# Editing an antibody Fv against MazF

The target was the MazF toxin from the Bacteroidota/Chlorobiota group: MKSGNIVLIPLPQSDSTIKRRPALLLKQMPPFNDWLLCGISTQIQQKVDGFDRLLESDANYFPQTGLQRTSLIRLGFLAVVPKIQIIGSIGEIPDELLKELLQTLSDFIQPV

The starting binder was an antibody Fv: VH: QVQLKQSDAELVKPGASVKISCKASGYKTGLLDIHWVKQKPEQGLDWIGYIDMFSGVAKYNEKFKDKVTLTADKSSSTASMHLNSLTSEDSAVYFCKRYYYNPQYWGQGTTLTVSS VL: DILMTQSHKFMSTSVGDRVSITCKASQDVSSKLAWYQQKPGRSPKVLIYSATNRQTGVPDRFTGSGSGTDFTLTISNVQSEDLTDYFCQQDYSYPYTFGVGTKLELK

The two are predicted to dock like this:
Amino acid sequence: MKSGNIVLIPLPQSDSTIKRRPALLLKQMPPFNDWLLCGISTQIQQKVDGFDRLLESDANYFPQTGLQRTSLIRLGFLAVVPKIQIIGSIGEIPDELLKELLQTLSDFIQPV
Amino acid sequence: QVQLKQSDAELVKPGASVKISCKASGYKTGLLDIHWVKQKPEQGLDWIGYIDMFSGVAKYNEKFKDKVTLTADKSSSTASMHLNSLTSEDSAVYFCKRYYYNPQYWGQGTTLTVSS
Amino acid sequence: DILMTQSHKFMSTSVGDRVSITCKASQDVSSKLAWYQQKPGRSPKVLIYSATNRQTGVPDRFTGSGSGTDFTLTISNVQSEDLTDYFCQQDYSYPYTFGVGTKLELK
Repeated sequence: MKSGNIVLIPLPQSDSTIKRRPALLLKQMPPFNDWLLCGISTQIQQKVDGFDRLLESDANYFPQTGLQRTSLIRLGFLAVVPKIQIIGSIGEIPDELLKELLQTLSDFIQPV
Repeated sequence: QVQLKQSDAELVKPGASVKISCKASGYKTGLLDIHWVKQKPEQGLDWIGYIDMFSGVAKYNEKFKDKVTLTADKSSSTASMHLNSLTSEDSAVYFCKRYYYNPQYWGQGTTLTVSS
Repeated sequence: DILMTQSHKFMSTSVGDRVSITCKASQDVSSKLAWYQQKPGRSPKVLIYSATNRQTGVPDRFTGSGSGTDFTLTISNVQSEDLTDYFCQQDYSYPYTFGVGTKLELK
């Protein structure tokens, strides 16, 4: 697993079932190399323009993502999880796109 | 430092096509979506659509899908809007914009005049 | 499409007054509402984003309030440079849509 991989993580549902949800691996965090990740959603109306990014199903890179439909990278929905909680990788985004997302998050976190 | 610079005003005849460009500068890396807006006097503002500068994928307001084609040139950081089959209804000021965070950037506007 | 309604095309005021400009969405847009100021011949300038957040560099006499369907831009202590056009925009769902604007004029 590396930064830019799209992985599945388990999320408990209200009916006590476990649903696997896609997430984007951003960076390993010190000191234990737990993964900083952000959620991926099909609720595209939640997009915050200038921050979140759509993974469009008709983009040339989309097949390498492992996603089934246009999806939204939610940069504001961050978590740090240990590797054992990651079920597996389904795909990846291009390295250039990952760099853009990390720059966006870095610019957002910087003091104004 | 961050700028969106648009191409100059255009005067064109009905039936022609035109390209309006929007060049981004002052960014470190990464181009976000570029949105396009039409402004007519007395009719207000219409959102045309956006283009993802990385993938070149565009989304359009249904109202404009047969009039407008959005393109991106990532290497020059330039988005372009192509308008076809011009009529007097296309006479307007067209803006490009990058959506908000630190801060919002609007281009200066490009005036299109379609002379009948 | 989500219709954005500004009920007054024109509002008269005096320097030093407090004025409130309203915007109503035809459906719930949560807090995804921006307010713009536009002077003649210029690009729009964002004043308020996400319904209540003042953009950097905007004077604190400009205040946004509301959520859901009903939104207000309030200008306290109106200055002469504030006598121009104001409009709202929803960025909740495509196509994004704008109010037709309210012109603030000298009484």

The site combined an acidic stretch of the target, roughly K47 to Y61, with a helical face running from E96 to F108. Binder residues are marked heavy or light, and numbering is sequential along each chain. Every structure and outcome here came from computational prediction, with nothing measured experimentally. Each design was built on the best one so far, the incumbent, and compared with it.

## Heavy K28Q, heavy T29S and light Y94N

Heavy K28 and T29 grazed target Q103, while light Y94 hydrogen-bonded to target K47. Replacing them was predicted to be deleterious.

None of the new residues held a steady contact, and light Y96 lost its hold on target D49, although heavy Y27 gained packing against target D107. The lost light-chain bonds were a plausible cause, but no edit was isolated.

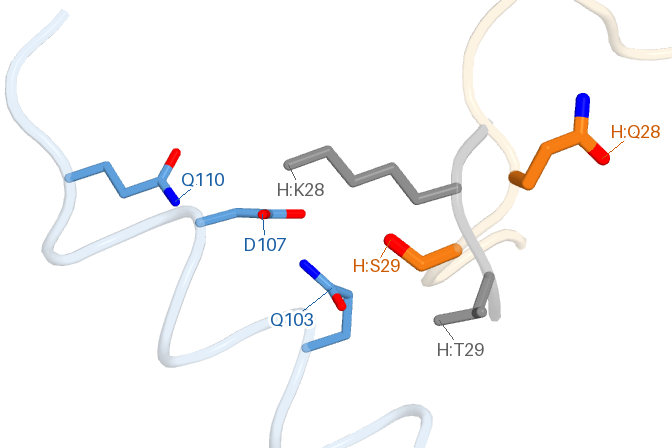
Heavy K28Q and T29S with target Q103, D107 and Q110, showing old side chains in gray, new ones in orange and target residues in blue. Throughout, dashed lines are the polar contacts of just the one model drawn; only those that persist from model to model count as bonds in the text.

## Heavy T29S, heavy F54M and light Y94A

Heavy F54 lay against target Y61, P94, E96 and L97, heavy T29 brushed target Q103, and light Y94 bonded to target K47. The design was predicted to destabilize the complex severely.

The serine gained a hydrogen bond to target E100, but the methionine reached only E96 and L97, and the light-chain bonds to target K47 and D49 vanished again. Those losses probably outweighed the gains.

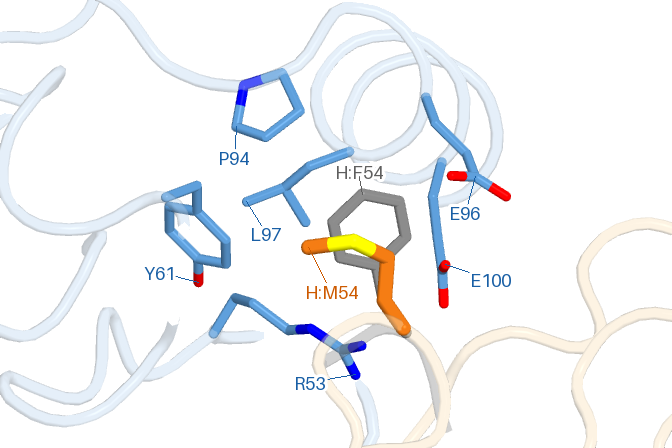
Heavy F54M with target Y61, P94, E96 and L97.

## Heavy T29H, heavy S55L and light K32L

Light K32 hydrogen-bonded to the backbone of target K47. Heavy T29 skimmed target Q103, as heavy S55 did target A59 and Y61. Together the edits were predicted to be strongly deleterious.

The binder could not be placed reliably, so no contacts were available to explain why.

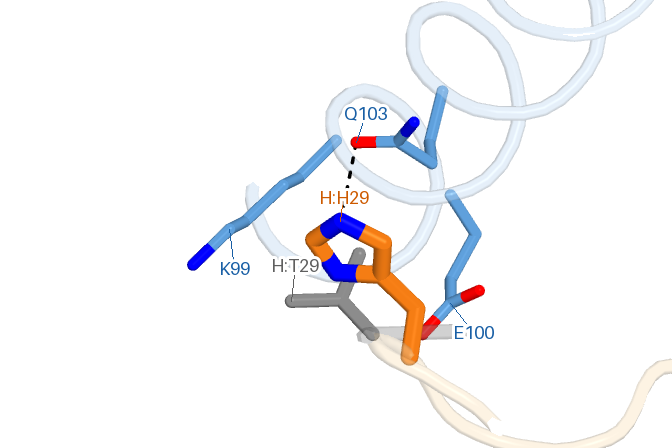
Heavy T29H with target K99, E100 and Q103.

## Heavy D33W, D52Y and K59H

Heavy D33, D52 and K59 formed salt bridges with target K47, R53 and E56, respectively. A large destabilization was predicted for their replacement.

The pose was again uncertain. Trading complementary charges for bulky rings may have cost both attraction and fit.

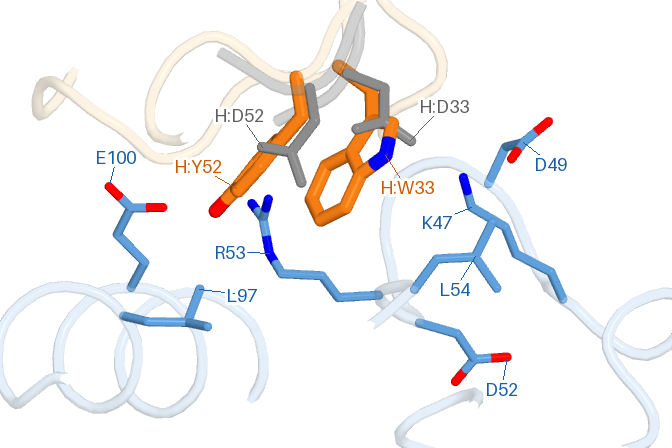
Heavy D33W and D52Y, laid onto the earlier design's pose, with target K47, D49 and R53.

## Heavy Y50M, Y99H and Y101R

Heavy Y50 hydrogen-bonded to target E56, heavy Y99 rested on target D49, and heavy Y101 nestled against target V48, F51 and F108. These edits were predicted to destabilize the complex.

The histidine kept the D49 contact, but the methionine lost the bond and the arginine retained only F108. A charged side chain likely suited that hydrophobic patch less than a ring did, though its share of the effect was unclear.

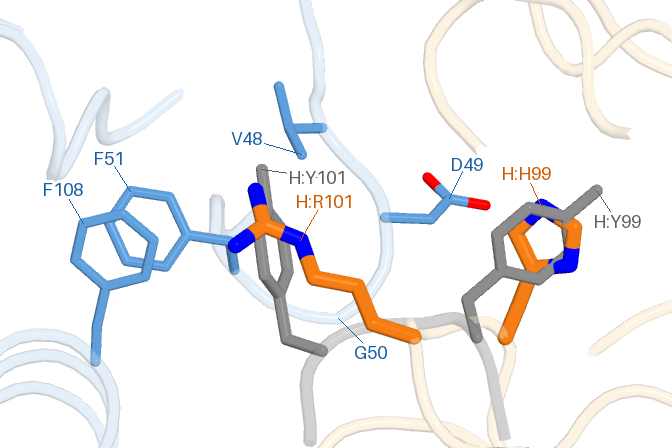
Heavy Y101R and Y99H with target V48, D49, F51 and F108.

## Heavy Y100L

Heavy Y100 made only glancing contact with target D49 and G50. Leucine here was predicted to be neutral, and the incumbent stayed.

The new side chain still grazed G50, and light Y92 gained contact with target Q45. The ring at this position apparently contributed little.

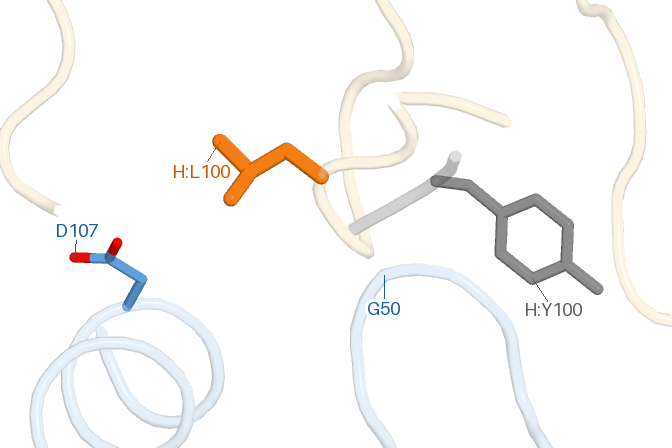
Heavy Y100L with target G50 and D107, the old binder laid onto the new pose.

## Heavy G30T

Heavy G30 only just reached target E100. Threonine was predicted to be beneficial, and this design became the incumbent.

Heavy T30 hydrogen-bonded to target E100 through its backbone. Glycine has the same backbone groups but is much more flexible, so the branched threonine may have held the loop in a shape suited to that bond.

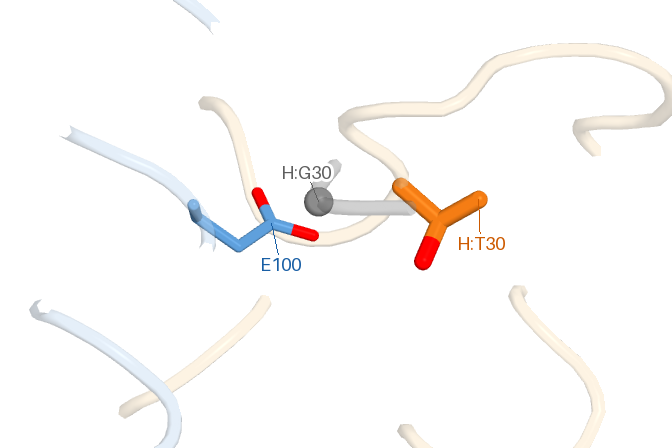
Heavy G30T with target E100.

## Heavy S55W

Heavy S55 sat at the fringe of target A59 and Y61. Swapping in tryptophan was predicted to be highly deleterious.

The new ring packed against target Y61 and P94, while heavy F54 lost those same partners and heavy L31 lost target E96. The tryptophan seemed to compete for a surface its neighbor already covered.

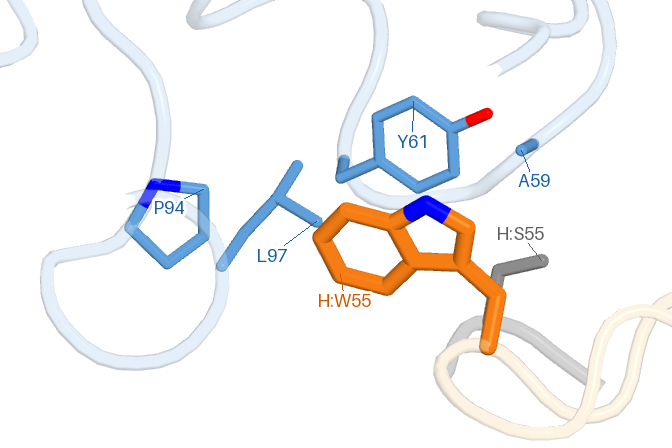
Heavy S55W with target A59, Y61, P94 and L97.

## Heavy L31T, Y100Q and N102G

Heavy L31 bonded through its backbone to target R53 and E100 and leaned on E96 and E100. Heavy Y100 brushed target G50, and heavy N102 had no lasting contact. The combination was predicted to stabilize the complex and was carried forward alongside G30T.

Heavy T31 kept the backbone bonds and added side-chain hydrogen bonds to target R53 and E100. Heavy T30 gained a side-chain bond to target E100 and heavy Y101 a backbone bond with target G50, while light Y94 released target K47. A hydroxyl probably suited these charged partners better than leucine, but the other two edits may also have helped.

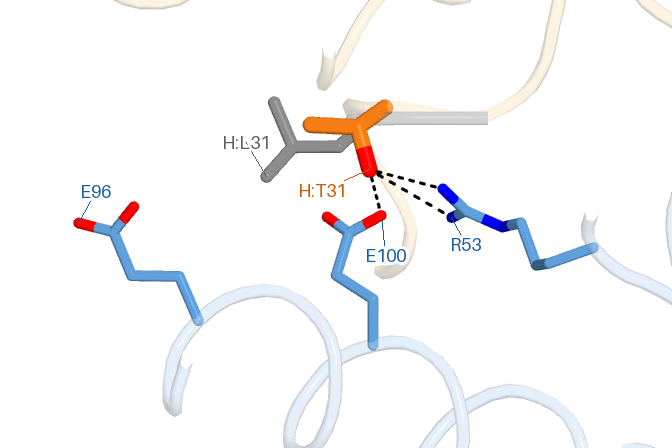
Heavy L31T with target R53, E96 and E100.

## Heavy L32F, heavy M53P and light S93N

Heavy L32 rested on target G50, whereas heavy M53 and light S93 had no steady partner. The prediction was a sharp destabilization.

The new residues touched nothing extra, but nearby contacts shifted: heavy K28 and T29 left target Q103, and the backbone of heavy T30 switched from target E100 to R53. Proline may have distorted its own loop and disturbed the adjacent one.

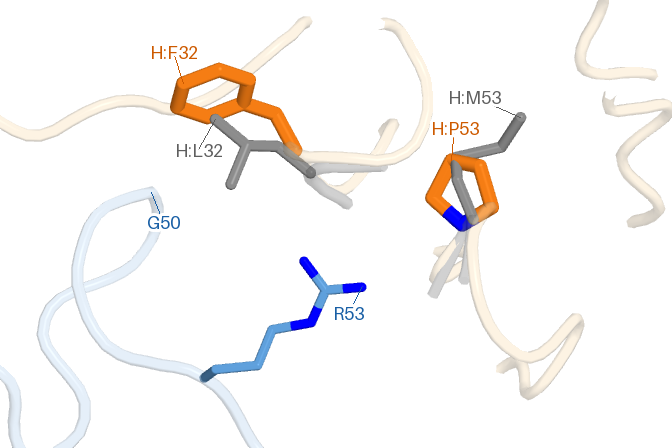
Heavy L32F and M53P with target G50 and R53.

## Heavy T31R, V57K and Y101V

Heavy T31 bridged target R53 and E100, heavy V57 lay along target E56, D58 and A59, and heavy Y101 covered the hydrophobic patch. This design was predicted to be strongly deleterious.

The arginine gained a salt bridge to target E96 but gave up threonine's side-chain bonds. The lysine hardly reached the target, and the valine lost V48 and the G50 backbone bond. Added positive charge apparently could not replace close fit, even on an acidic surface.

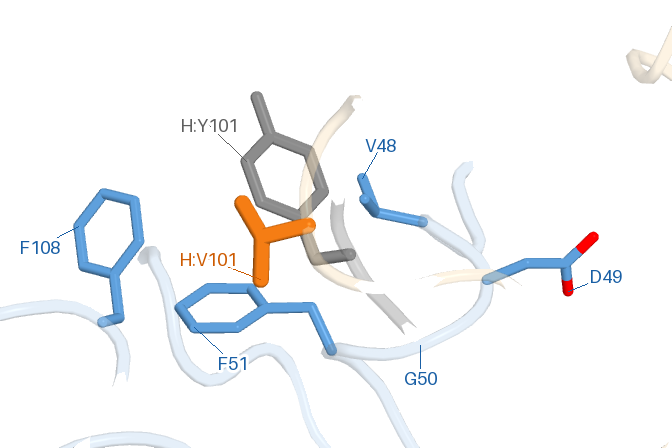
Heavy Y101V with target V48, G50, F51 and F108.

## Heavy T29F, L32F and M53P

In the incumbent, heavy T29 packed against target Q103 and heavy L32 against target G50, while heavy M53 had no stable contact. The edits were predicted to be deleterious.

Heavy F29 found no partner, heavy F32 stayed on target G50, and bonds from heavy T30 to target E100 and heavy T31 to target R53 were lost. The similar loop shift suggested the recurring L32F and M53P pair as a cause.

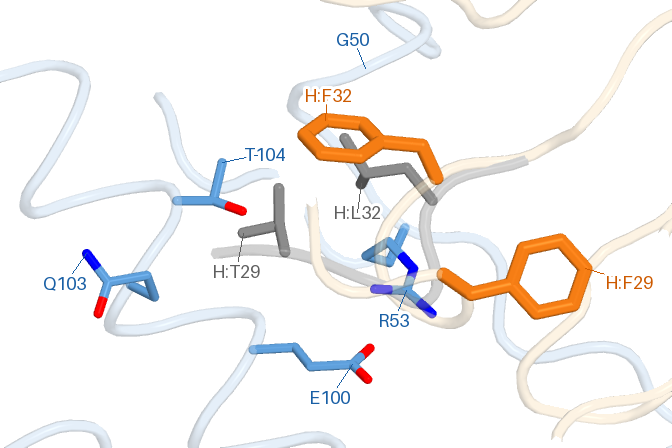
Heavy L32F and T29F with target G50, R53, E100 and Q103.

## Heavy Y99D, heavy Y101T and light Y94Q

Heavy Y99 pressed on target D49, heavy Y101 on target V48, F51 and F108, and light Y94 now only skimmed target K47 and D49. Losing these tyrosines was predicted to destabilize the complex greatly.

The threonine hydrogen-bonded to target K47 and D49 but abandoned the hydrophobic patch. The aspartate put a like charge beside target D49, which lost its bond to light Y96. Repulsion and lost packing likely both mattered.

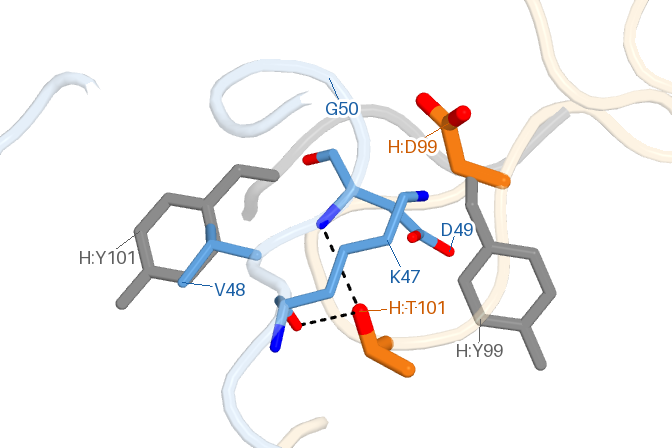
Heavy Y101T and Y99D with target K47, V48, D49 and G50, the old binder laid onto the new pose.

## Heavy L32F

Heavy L32, which contacted target G50, was now edited alone. The predicted effect was neutral, so the incumbent remained.

Phenylalanine spread across target G50, F51, R53 and T104, yet the broader contact brought no evident gain. This pointed suspicion for the earlier losses toward heavy M53P, which was never tested by itself.

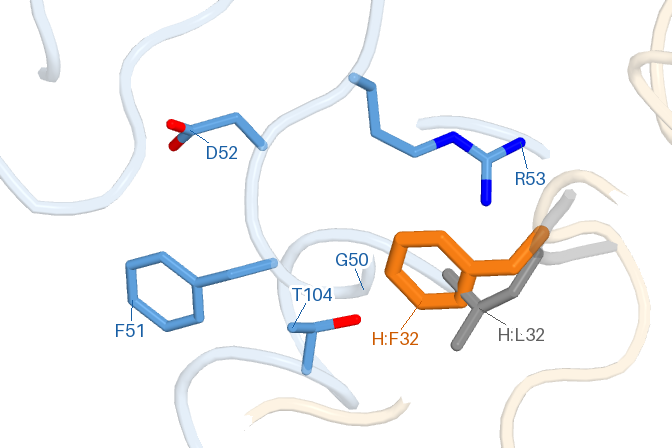
Heavy L32F with target G50, F51, R53 and T104.

## Heavy S55D

Heavy S55 sat against target A59. Aspartate in its place was predicted to destabilize the complex.

That contact survived, but heavy V57 lost target D58 and heavy T30 lost a hydrogen bond to target E100. A negative charge was perhaps unwelcome near the target's acidic loop, much as bulk had seemed to be.

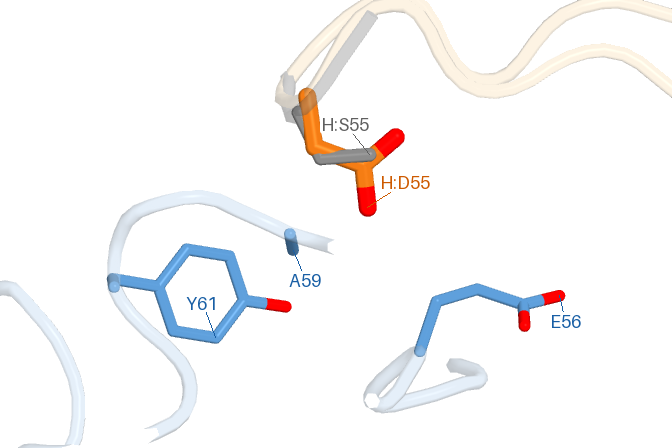
Heavy S55D with target E56, A59 and Y61.

## The final design and what the target wants

The best design carried heavy G30T, L31T, Y100Q and N102G: VH: QVQLKQSDAELVKPGASVKISCKASGYKTTTLDIHWVKQKPEQGLDWIGYIDMFSGVAKYNEKFKDKVTLTADKSSSTASMHLNSLTSEDSAVYFCKRYQYGPQYWGQGTTLTVSS VL: DILMTQSHKFMSTSVGDRVSITCKASQDVSSKLAWYQQKPGRSPKVLIYSATNRQTGVPDRFTGSGSGTDFTLTISNVQSEDLTDYFCQQDYSYPYTFGVGTKLELK

It was predicted to form a far more stable complex than the starting Fv, with a confidently modelled interface.

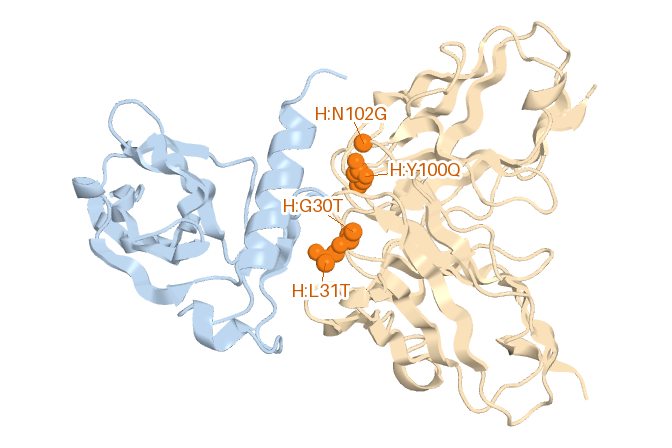
The whole final complex, with the target in pale blue, the binder in pale orange and side chains that differ from the start as orange spheres.

The predictions favored small hydroxyl-bearing side chains at heavy 30 and 31, where threonines bonded to target E100 and, from position 31, to R53. They also favored keeping aromatic rings at heavy 54, against target Y61, P94 and L97, and at heavy 101, against target V48, F51 and F108. Of these preferences, only heavy T30 rested on a single edit.

Around that core, the preferred design kept complementary charges, with heavy D33 facing target K47 and heavy K59 facing target E56. It also kept hydrogen bonds from heavy Y50, light K32 and light Y96 to target E56, K47 and D49, respectively. Heavy 100 tolerated change, and heavy 32 accepted a larger hydrophobic residue.

The predictions disfavored bulk or negative charge at heavy 55, where serine fared best. On the weaker evidence of combined edits, they also argued against proline at heavy 53, an acid at heavy 99, and giving up aromatic packing in exchange for new polar contacts.